Client: The target is bacterial large ribosomal subunit protein uL18: MSANDTNLRRKLRNRQKVRVAAAPERPRLSVYRSSKYIYAQLIDDTTGTTIAQAGGKALKEGNKTDSAAAVGKALAAAAIEKGVKAVVFDRGQYRYHGRVKALADAAREGGLDF

The starting minibinder is: QSRSSLSSARIRRIIRKLTDLRGILNIAIMEAAEDGSSDVRFLTDLKREVQRVIERLRERLLAQQ

Modelled complex:
Amino acid sequence: MSANDTNLRRKLRNRQKVRVAAAPERPRLSVYRSSKYIYAQLIDDTTGTTIAQAGGKALKEGNKTDSAAAVGKALAAAAIEKGVKAVVFDRGQYRYHGRVKALADAAREGGLDF
Amino acid sequence: QSRSSLSSARIRRIIRKLTDLRGILNIAIMEAAEDGSSDVRFLTDLKREVQRVIERLRERLLAQQ
Repeated sequence: MSANDTNLRRKLRNRQKVRVAAAPERPRLSVYRSSKYIYAQLIDDTTGTTIAQAGGKALKEGNKTDSAAAVGKALAAAAIEKGVKAVVFDRGQYRYHGRVKALADAAREGGLDF
Repeated sequence: QSRSSLSSARIRRIIRKLTDLRGILNIAIMEAAEDGSSDVRFLTDLKREVQRVIERLRERLLAQQ
């Protein structure tokens, strides 16, 4: 009976959007993008508080990948200023490459741990 | 009979979905503004309403602690 309770049921539910809830000490870094823009926000889900956010045309630079890196760097700087280093990266339905990866890489270089 | 009352867990779930919607609205506003679309004002007003609901729910969540 217990052999069916954990791992097999996860797999049989046919979606791996199994969210381990972000712990209070690890806010959720969420990414949103469109054909032209990328935006990120850092949320403490236990309180609903927005800790930091970055994006928009002020960070438009070079090609779209350069802009994504700028957003990641700006988000990391804002988070560090508020004493937040450890986060959970939530790429949502986006693949981890291209602009999403560039944002994540820049955020790590800026000091975020995920 | 308090089945109809909002639990802290459900309030947190609603807040989470609203903050996700806010992120989507932020990106939609940026696109509408660059395209010169008349939707900028509507989307900006909608985002403000979403933020107000988040704040009301956070107050209710704190009151339940």

Consultant: Every structure here, like every gain, loss or tie, is a computational estimate rather than a measurement.

Client: The first design has glutamate in place of the binder's Met30, and phenylalanine in place of Asp35 and Leu61. On the target, Met30 rests against Tyr37, Tyr39 and Gly56, Asp35 salt-bridges Lys36, and Leu61 grazes Thr46. Is this a poorer binder?

Consultant: Yes, it is predicted to be poorer, so the start remains our reference, the best design so far. No reliable pose emerges. A charge may suit Met30's aromatic surroundings badly.

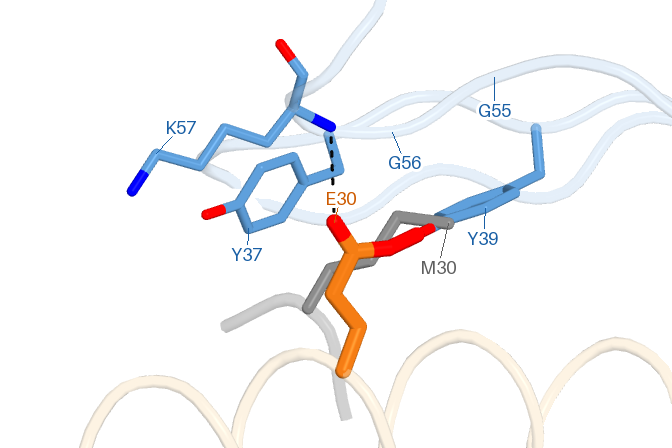
Glutamate in place of Met30 near target Tyr37 and Tyr39, with the old side chain gray, the new orange and target residues blue. The close-ups each come from a single predicted structure, whose polar contacts are dashed; only those that persist from model to model count as bonds in the text.

Client: Binder Arg22 hydrogen-bonds to target Thr50. Is glutamate in its place, with phenylalanine in place of Leu61, better?

Consultant: No, it is computed to be poorer, with no dependable placement. The charge reversal may cost that bond, though the phenylalanine could also be responsible.

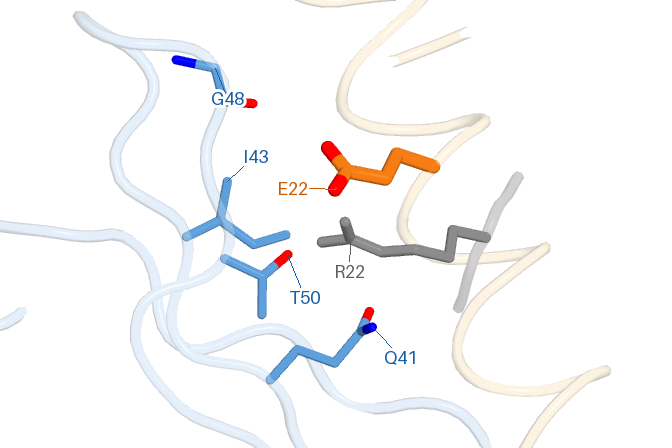
Glutamate in place of Arg22, near target Gln41 and Thr50.

Client: Would glutamine in place of Arg16, histidine in place of Gly23 and valine in place of Glu34 help? On the target, Arg16 touches Arg28 and salt-bridges Asp45, Gly23 skims Tyr32, Tyr39 and Gln41, and Glu34 hydrogen-bonds to Tyr37.

Consultant: No, they should hinder predicted engagement. The pose is uncertain, but histidine may be too bulky where glycine fits.

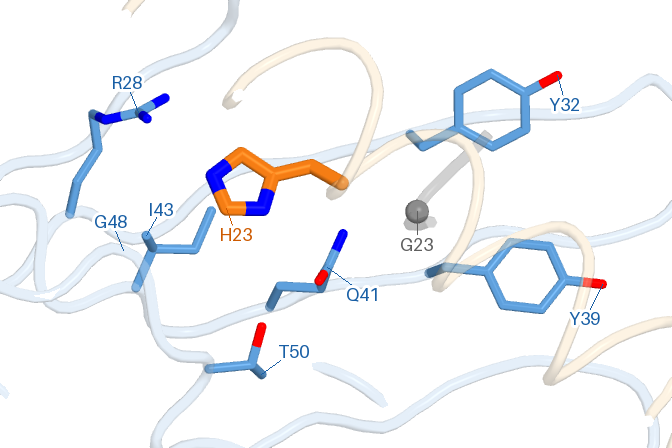
Histidine in place of Gly23, near target Tyr32, Tyr39 and Gln41.

Client: Binder Asp20 salt-bridges target Arg28 and hydrogen-bonds to Tyr32. Is tyrosine in its place, with methionine in place of Leu61, poorer?

Consultant: Yes, modelled binding is poorer. The new contacts are unresolved, but tyrosine cannot supply the charge for that bridge.

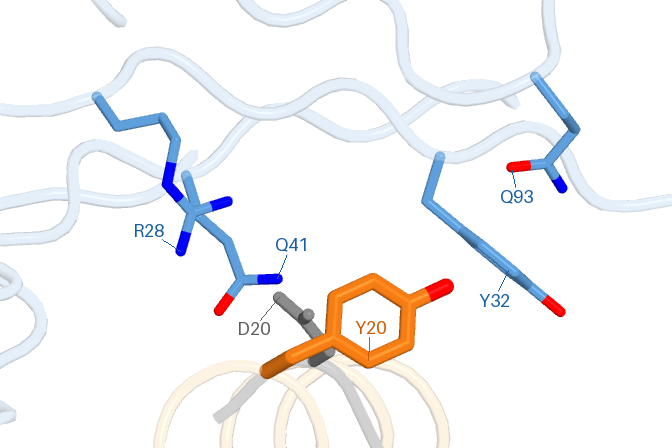
Tyrosine in place of Asp20, near target Arg28 and Tyr32.

Client: Take serine in place of Glu31, aspartate in place of Glu34 and threonine in place of Arg58. The originals hydrogen-bond to target Ser34, to Tyr37, and to Thr49 and Thr47's backbone, respectively. Is this better?

Consultant: No, it is predicted to be poorer, without a clear pose. The shorter side chains may collectively lose too much reach.

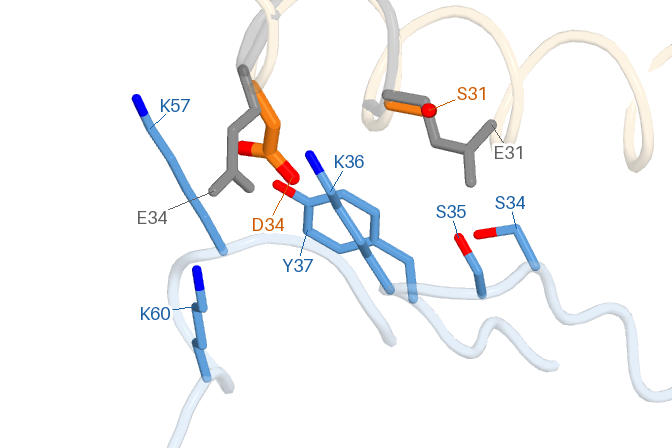
Aspartate in place of Glu34 and serine in place of Glu31, overlaid on the reference pose near target Ser34 and Tyr37.

Client: Would alanine in place of Asp20 and threonine in place of Glu31, the partners of target Arg28 and Ser34, help?

Consultant: No, expected engagement falls sharply. No trustworthy pose results; removing two acids from a basic interface is a plausible cause.

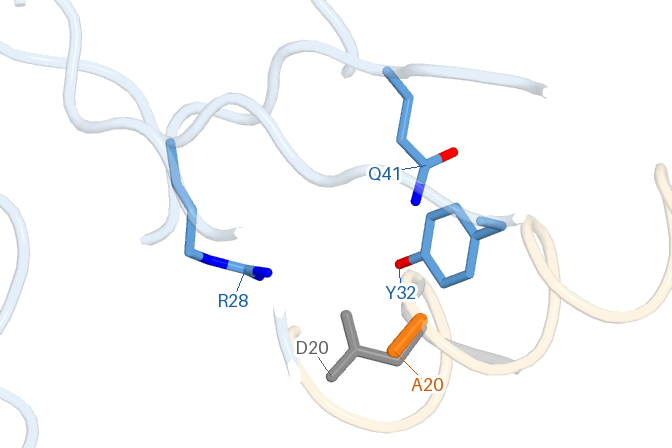
Alanine in place of Asp20, overlaid on the reference pose near target Arg28 and Tyr32.

Client: Binder Asn26 hydrogen-bonds to target Tyr39. Is phenylalanine in its place, with tyrosine in place of Glu31, poorer?

Consultant: Yes, far poorer in the predictions. Placement is uncertain, but two added rings may crowd the target's Tyr39 and Ser34 loop.

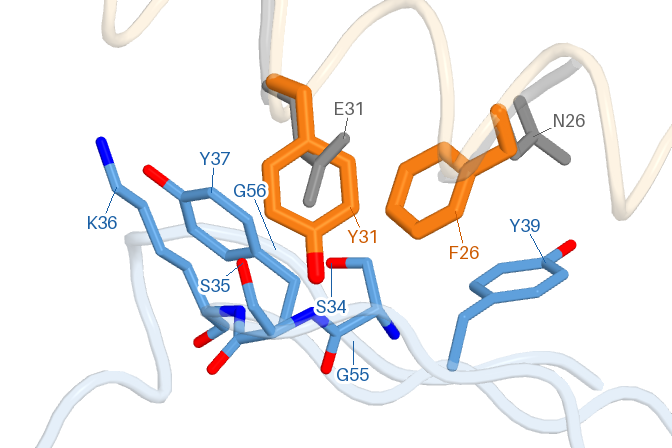
Tyrosine in place of Glu31 and phenylalanine in place of Asn26, overlaid on the reference pose near target Ser34 and Tyr39.

Client: Consider phenylalanine in place of Ile24, valine in place of Ile27 and aspartate in place of Glu34. On the target, Ile24 touches Tyr32, Ile27 meets Arg33 and Tyr37 through Tyr39, and Glu34 bonds to Tyr37. Is this better?

Consultant: Yes, it is the better predicted binder and becomes the reference. Phe24 lies against target Tyr32, Val27 against Tyr32 through Ser34, and Asp34 salt-bridges Lys36 and Lys57. Binder Glu31 gains hydrogen bonds to target Ser35 and Lys36. Aromatic packing and charge pairing may both contribute, but no swap is isolated.

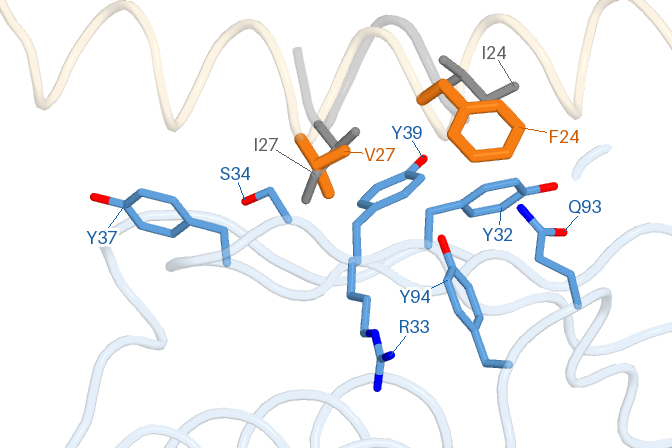
Valine in place of Ile27 and phenylalanine in place of Ile24, near target Tyr32 and Arg33.

Client: Would histidine in place of Arg16, tyrosine in place of Phe24 and methionine in place of Asp34 help? Those positions meet target Arg28, Tyr32 and the two lysines, respectively.

Consultant: No, they are expected to hinder engagement. His16 still touches target Arg28 and Tyr24 adds a hydrogen bond to Gln93, but Met34 forfeits both salt bridges, which may outweigh it.

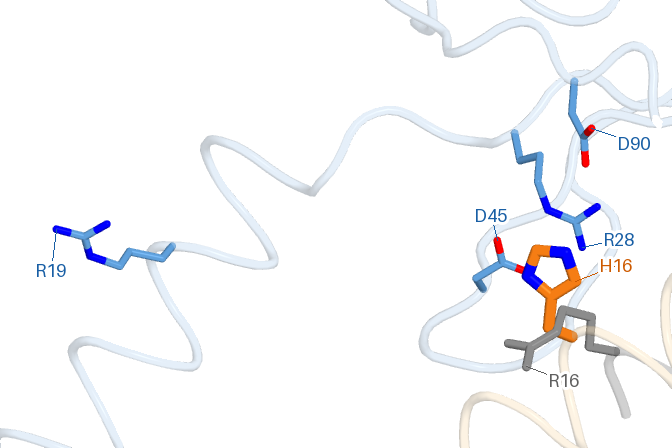
Histidine in place of Arg16, near target Arg19 and Arg28.

Client: Is lysine in place of both Arg12 and Glu31, with alanine in place of Asp20, poorer? On the target, Arg12 bonds to Thr46's backbone, Glu31 to the Ser34 loop and Asp20 to Arg28.

Consultant: Yes, computed binding is much poorer, with no settled pose. Losing Asp20's charge and putting lysine near target Lys36 are likely liabilities.

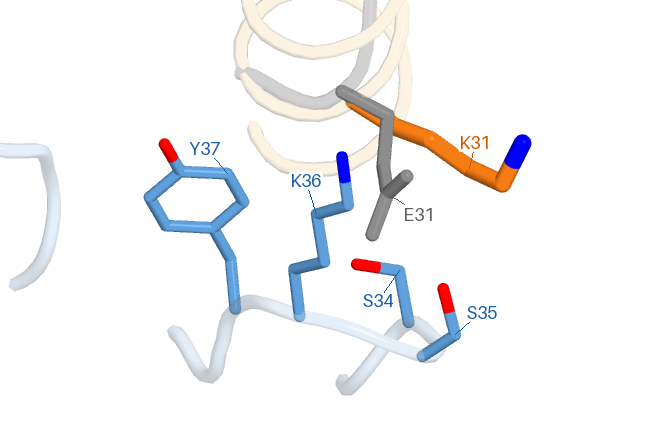
Lysine in place of Glu31, overlaid on the reference pose near target Ser34 and Lys36.

Client: Is lysine in place of both Arg16 and Val27 better? They touch target Arg28 and Tyr32 through Ser34, respectively.

Consultant: No, it is predicted to be far poorer and cannot be placed reliably. A long, positive side chain probably fits badly beside target Arg33.

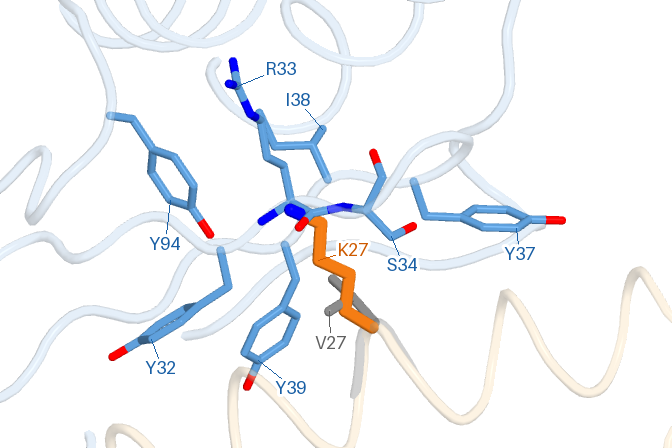
Lysine in place of Val27, overlaid on the reference pose near target Tyr32 and Arg33.

Client: Would aspartate in place of Glu31 and arginine in place of Gln64 help? Glu31 hydrogen-bonds to target Ser34 through Lys36; Gln64 has no lasting contact.

Consultant: Yes, they should help predicted engagement, and both join the reference. Asp31 keeps only the bond to target Ser34, Arg64 finds no steady partner, and binder Arg16 gains contact with target Asp45. These contacts don't readily explain the gain.

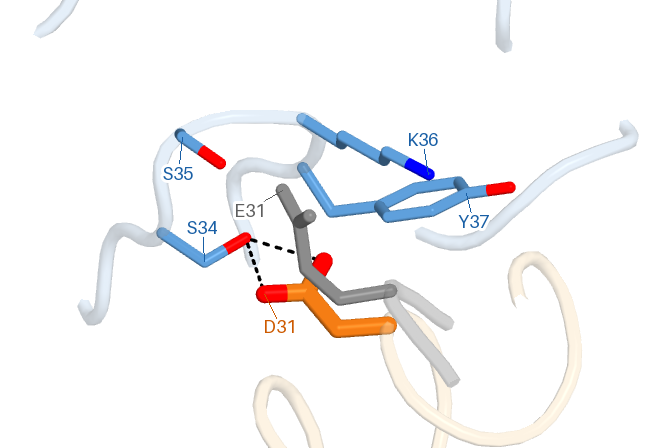
Aspartate in place of Glu31, near target Ser34 through Tyr37.

Client: Is alanine in place of Thr19, with arginine in place of Phe24, poorer? Thr19 hydrogen-bonds to target Arg28 and Gln41, and Phe24 leans on Tyr32.

Consultant: Yes, modelled binding is poorer. Ala19 retains only the backbone bond to target Gln41, while Arg24 still meets Tyr32 but approaches Lys11. The lost bond or charge repulsion could be responsible.

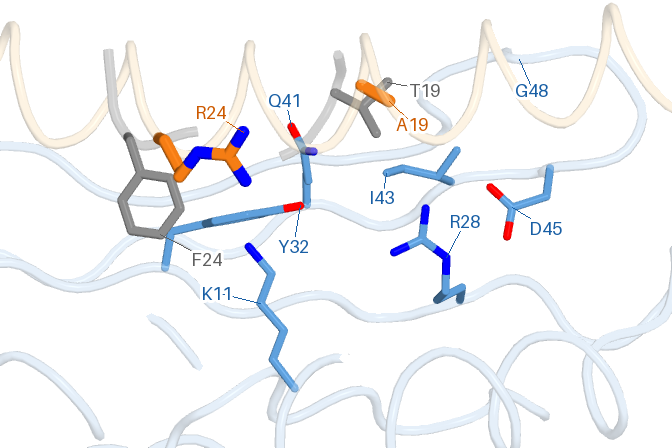
Alanine in place of Thr19 and arginine in place of Phe24, near target Lys11, Arg28 and Tyr32.

Client: Is glutamate in place of Asp31, with proline in place of Ser38, better? Asp31 bonds to target Ser34; Ser38 has no stable target contact.

Consultant: No, it is predicted to be poorer. Glu31 keeps that bond and touches target Tyr37, while binder Arg16 loses target Asp45. Proline might also disturb the second helix, so the cause is unclear.

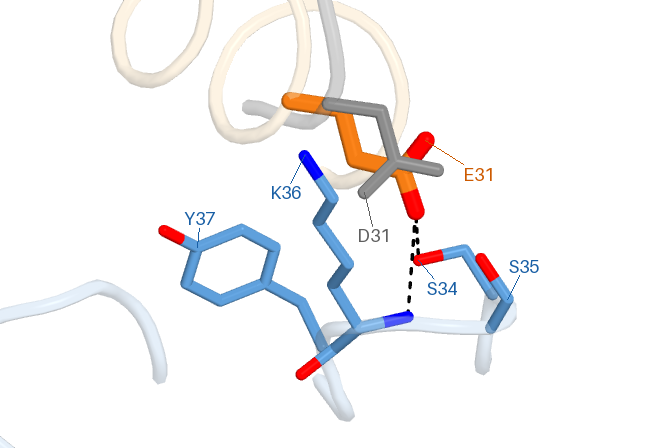
Glutamate in place of Asp31, near target Ser34 and Tyr37.

Client: Would lysine in place of Arg12 and methionine in place of Arg16 help? On the target, Arg12 touches Thr46, while Arg16 meets Arg28 and Asp45 and salt-bridges Asp90.

Consultant: No, computed engagement seems unaffected, so the reference stays. Lys12 still touches target Thr46 and Met16 touches Arg28, suggesting position 16 can do without a positive charge.

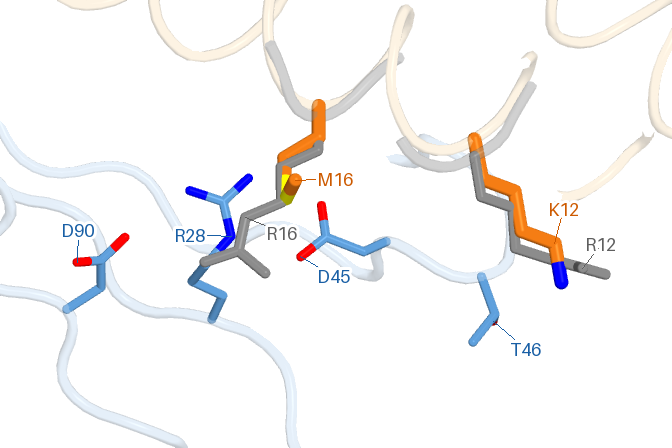
Methionine in place of Arg16 and lysine in place of Arg12, near target Arg28 and Thr46.

Client: Is glutamine in place of Asp20, with methionine in place of Asp34, poorer? The aspartates salt-bridge target Arg28 and Lys36, respectively.

Consultant: Yes, predicted binding is far poorer, with no convincing pose. Neither neutral replacement can form a salt bridge, which probably accounts for it.

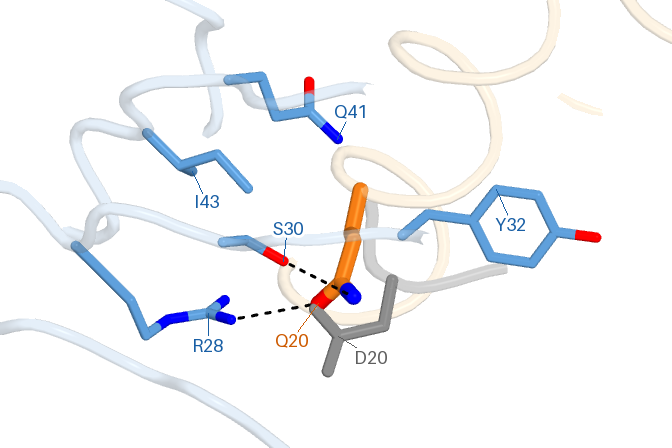
Glutamine in place of Asp20, near target Arg28 and Tyr32.

Client: Is glutamine in place of Arg12, with methionine in place of Asn26, better? Arg12 touches target Thr46, and Asn26 hydrogen-bonds to Tyr39.

Consultant: Yes, it is modelled as better and becomes the reference. Gln12 hydrogen-bonds to target Thr46's backbone, and Met26 lies against Tyr39 without a hydrogen bond. Flexible nonpolar packing may suit that ring, though either swap could carry the gain.

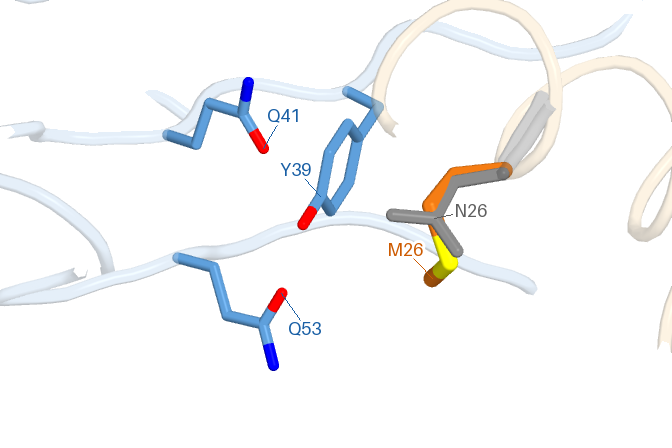
Methionine in place of Asn26, near target Tyr39.

Client: Would tryptophan in place of Asp34 and asparagine in place of Arg58 help? Asp34 bonds to target Lys36 and Tyr37; Arg58 spans target Thr47 through Thr49.

Consultant: No, they are expected to hinder engagement greatly. Trp34 touches the same residues and Asn58 reaches only target Thr47. Both positions lose their polar bonds, which packing apparently cannot replace.

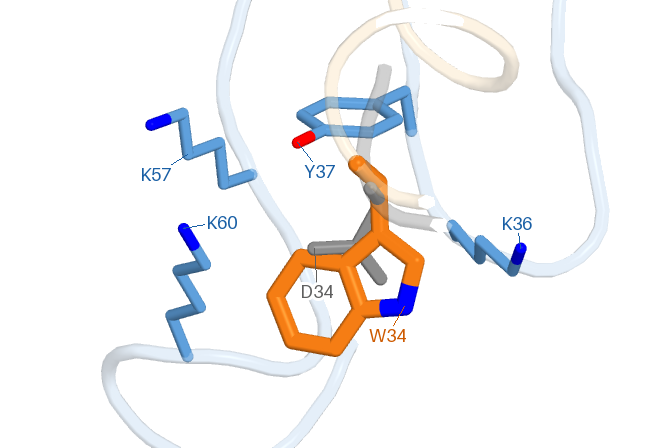
Tryptophan in place of Asp34, near target Lys36 and Tyr37.

Client: Take glutamate in place of Arg16, asparagine in place of Asp35 and valine in place of Arg58. The originals meet target Arg28, Lys36 and Thr47 through Thr49, respectively. Is this poorer?

Consultant: Yes, computed binding is much poorer. Glu16 salt-bridges target Arg19 but sits near the acidic Asp45, Asn35 only brushes Lys36, and Val58 touches just Gly48. Repulsion and lost polar bonds probably outweigh the new bridge.

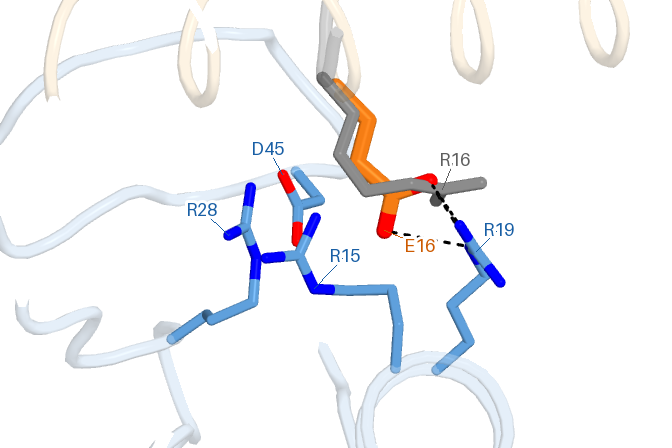
Glutamate in place of Arg16, near target Arg19 and Asp45.

Client: Which design is best overall?

Consultant: The current reference, carrying Gln12, Phe24, Met26, Val27, Asp31, Asp34 and Arg64. It has a confidently modelled interface and is predicted to be far better than the start: QSRSSLSSARIQRIIRKLTDLRGFLMVAIMDAADDGSSDVRFLTDLKREVQRVIERLRERLLARQ

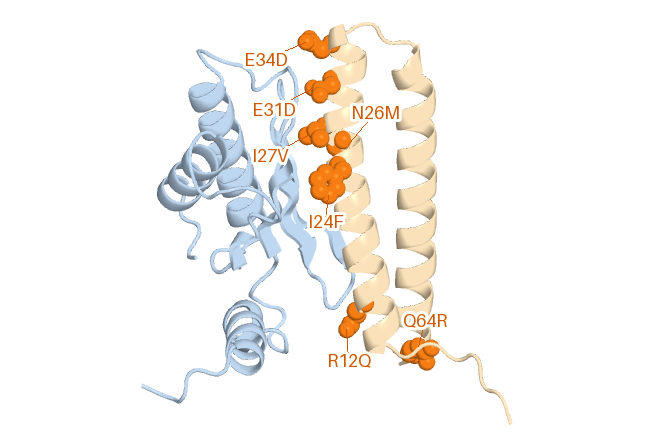
The final complex, with the target pale blue, the binder pale orange and side chains that differ from the start as orange spheres.

Client: What does this target want from a binder?

Consultant: The predictions favor a first helix that combines short acids with nonpolar packing. Asp20 pairs with target Arg28, Asp34 and Asp35 with Lys36, and Asp31 bonds to Ser34. Binder Phe24, Met26, the compact Val27 and Met30 cover target Tyr32, Tyr37 and Tyr39.

They also favor hydrogen-bonding side chains: binder Gln12 to target Thr46, Thr19 to Arg28, Arg22 to Gln41 and Thr50, and, from the second helix, the long Arg58 to Thr47 and Thr49.

They disfavor neutralizing binder positions 20, 34 or 35, shortening Arg58, enlarging Gly23, adding positive charge at 24, 27 or 31, and placing acids at 16, 22 or 30. Because the swaps come in groups, each of these preferences remains an inference.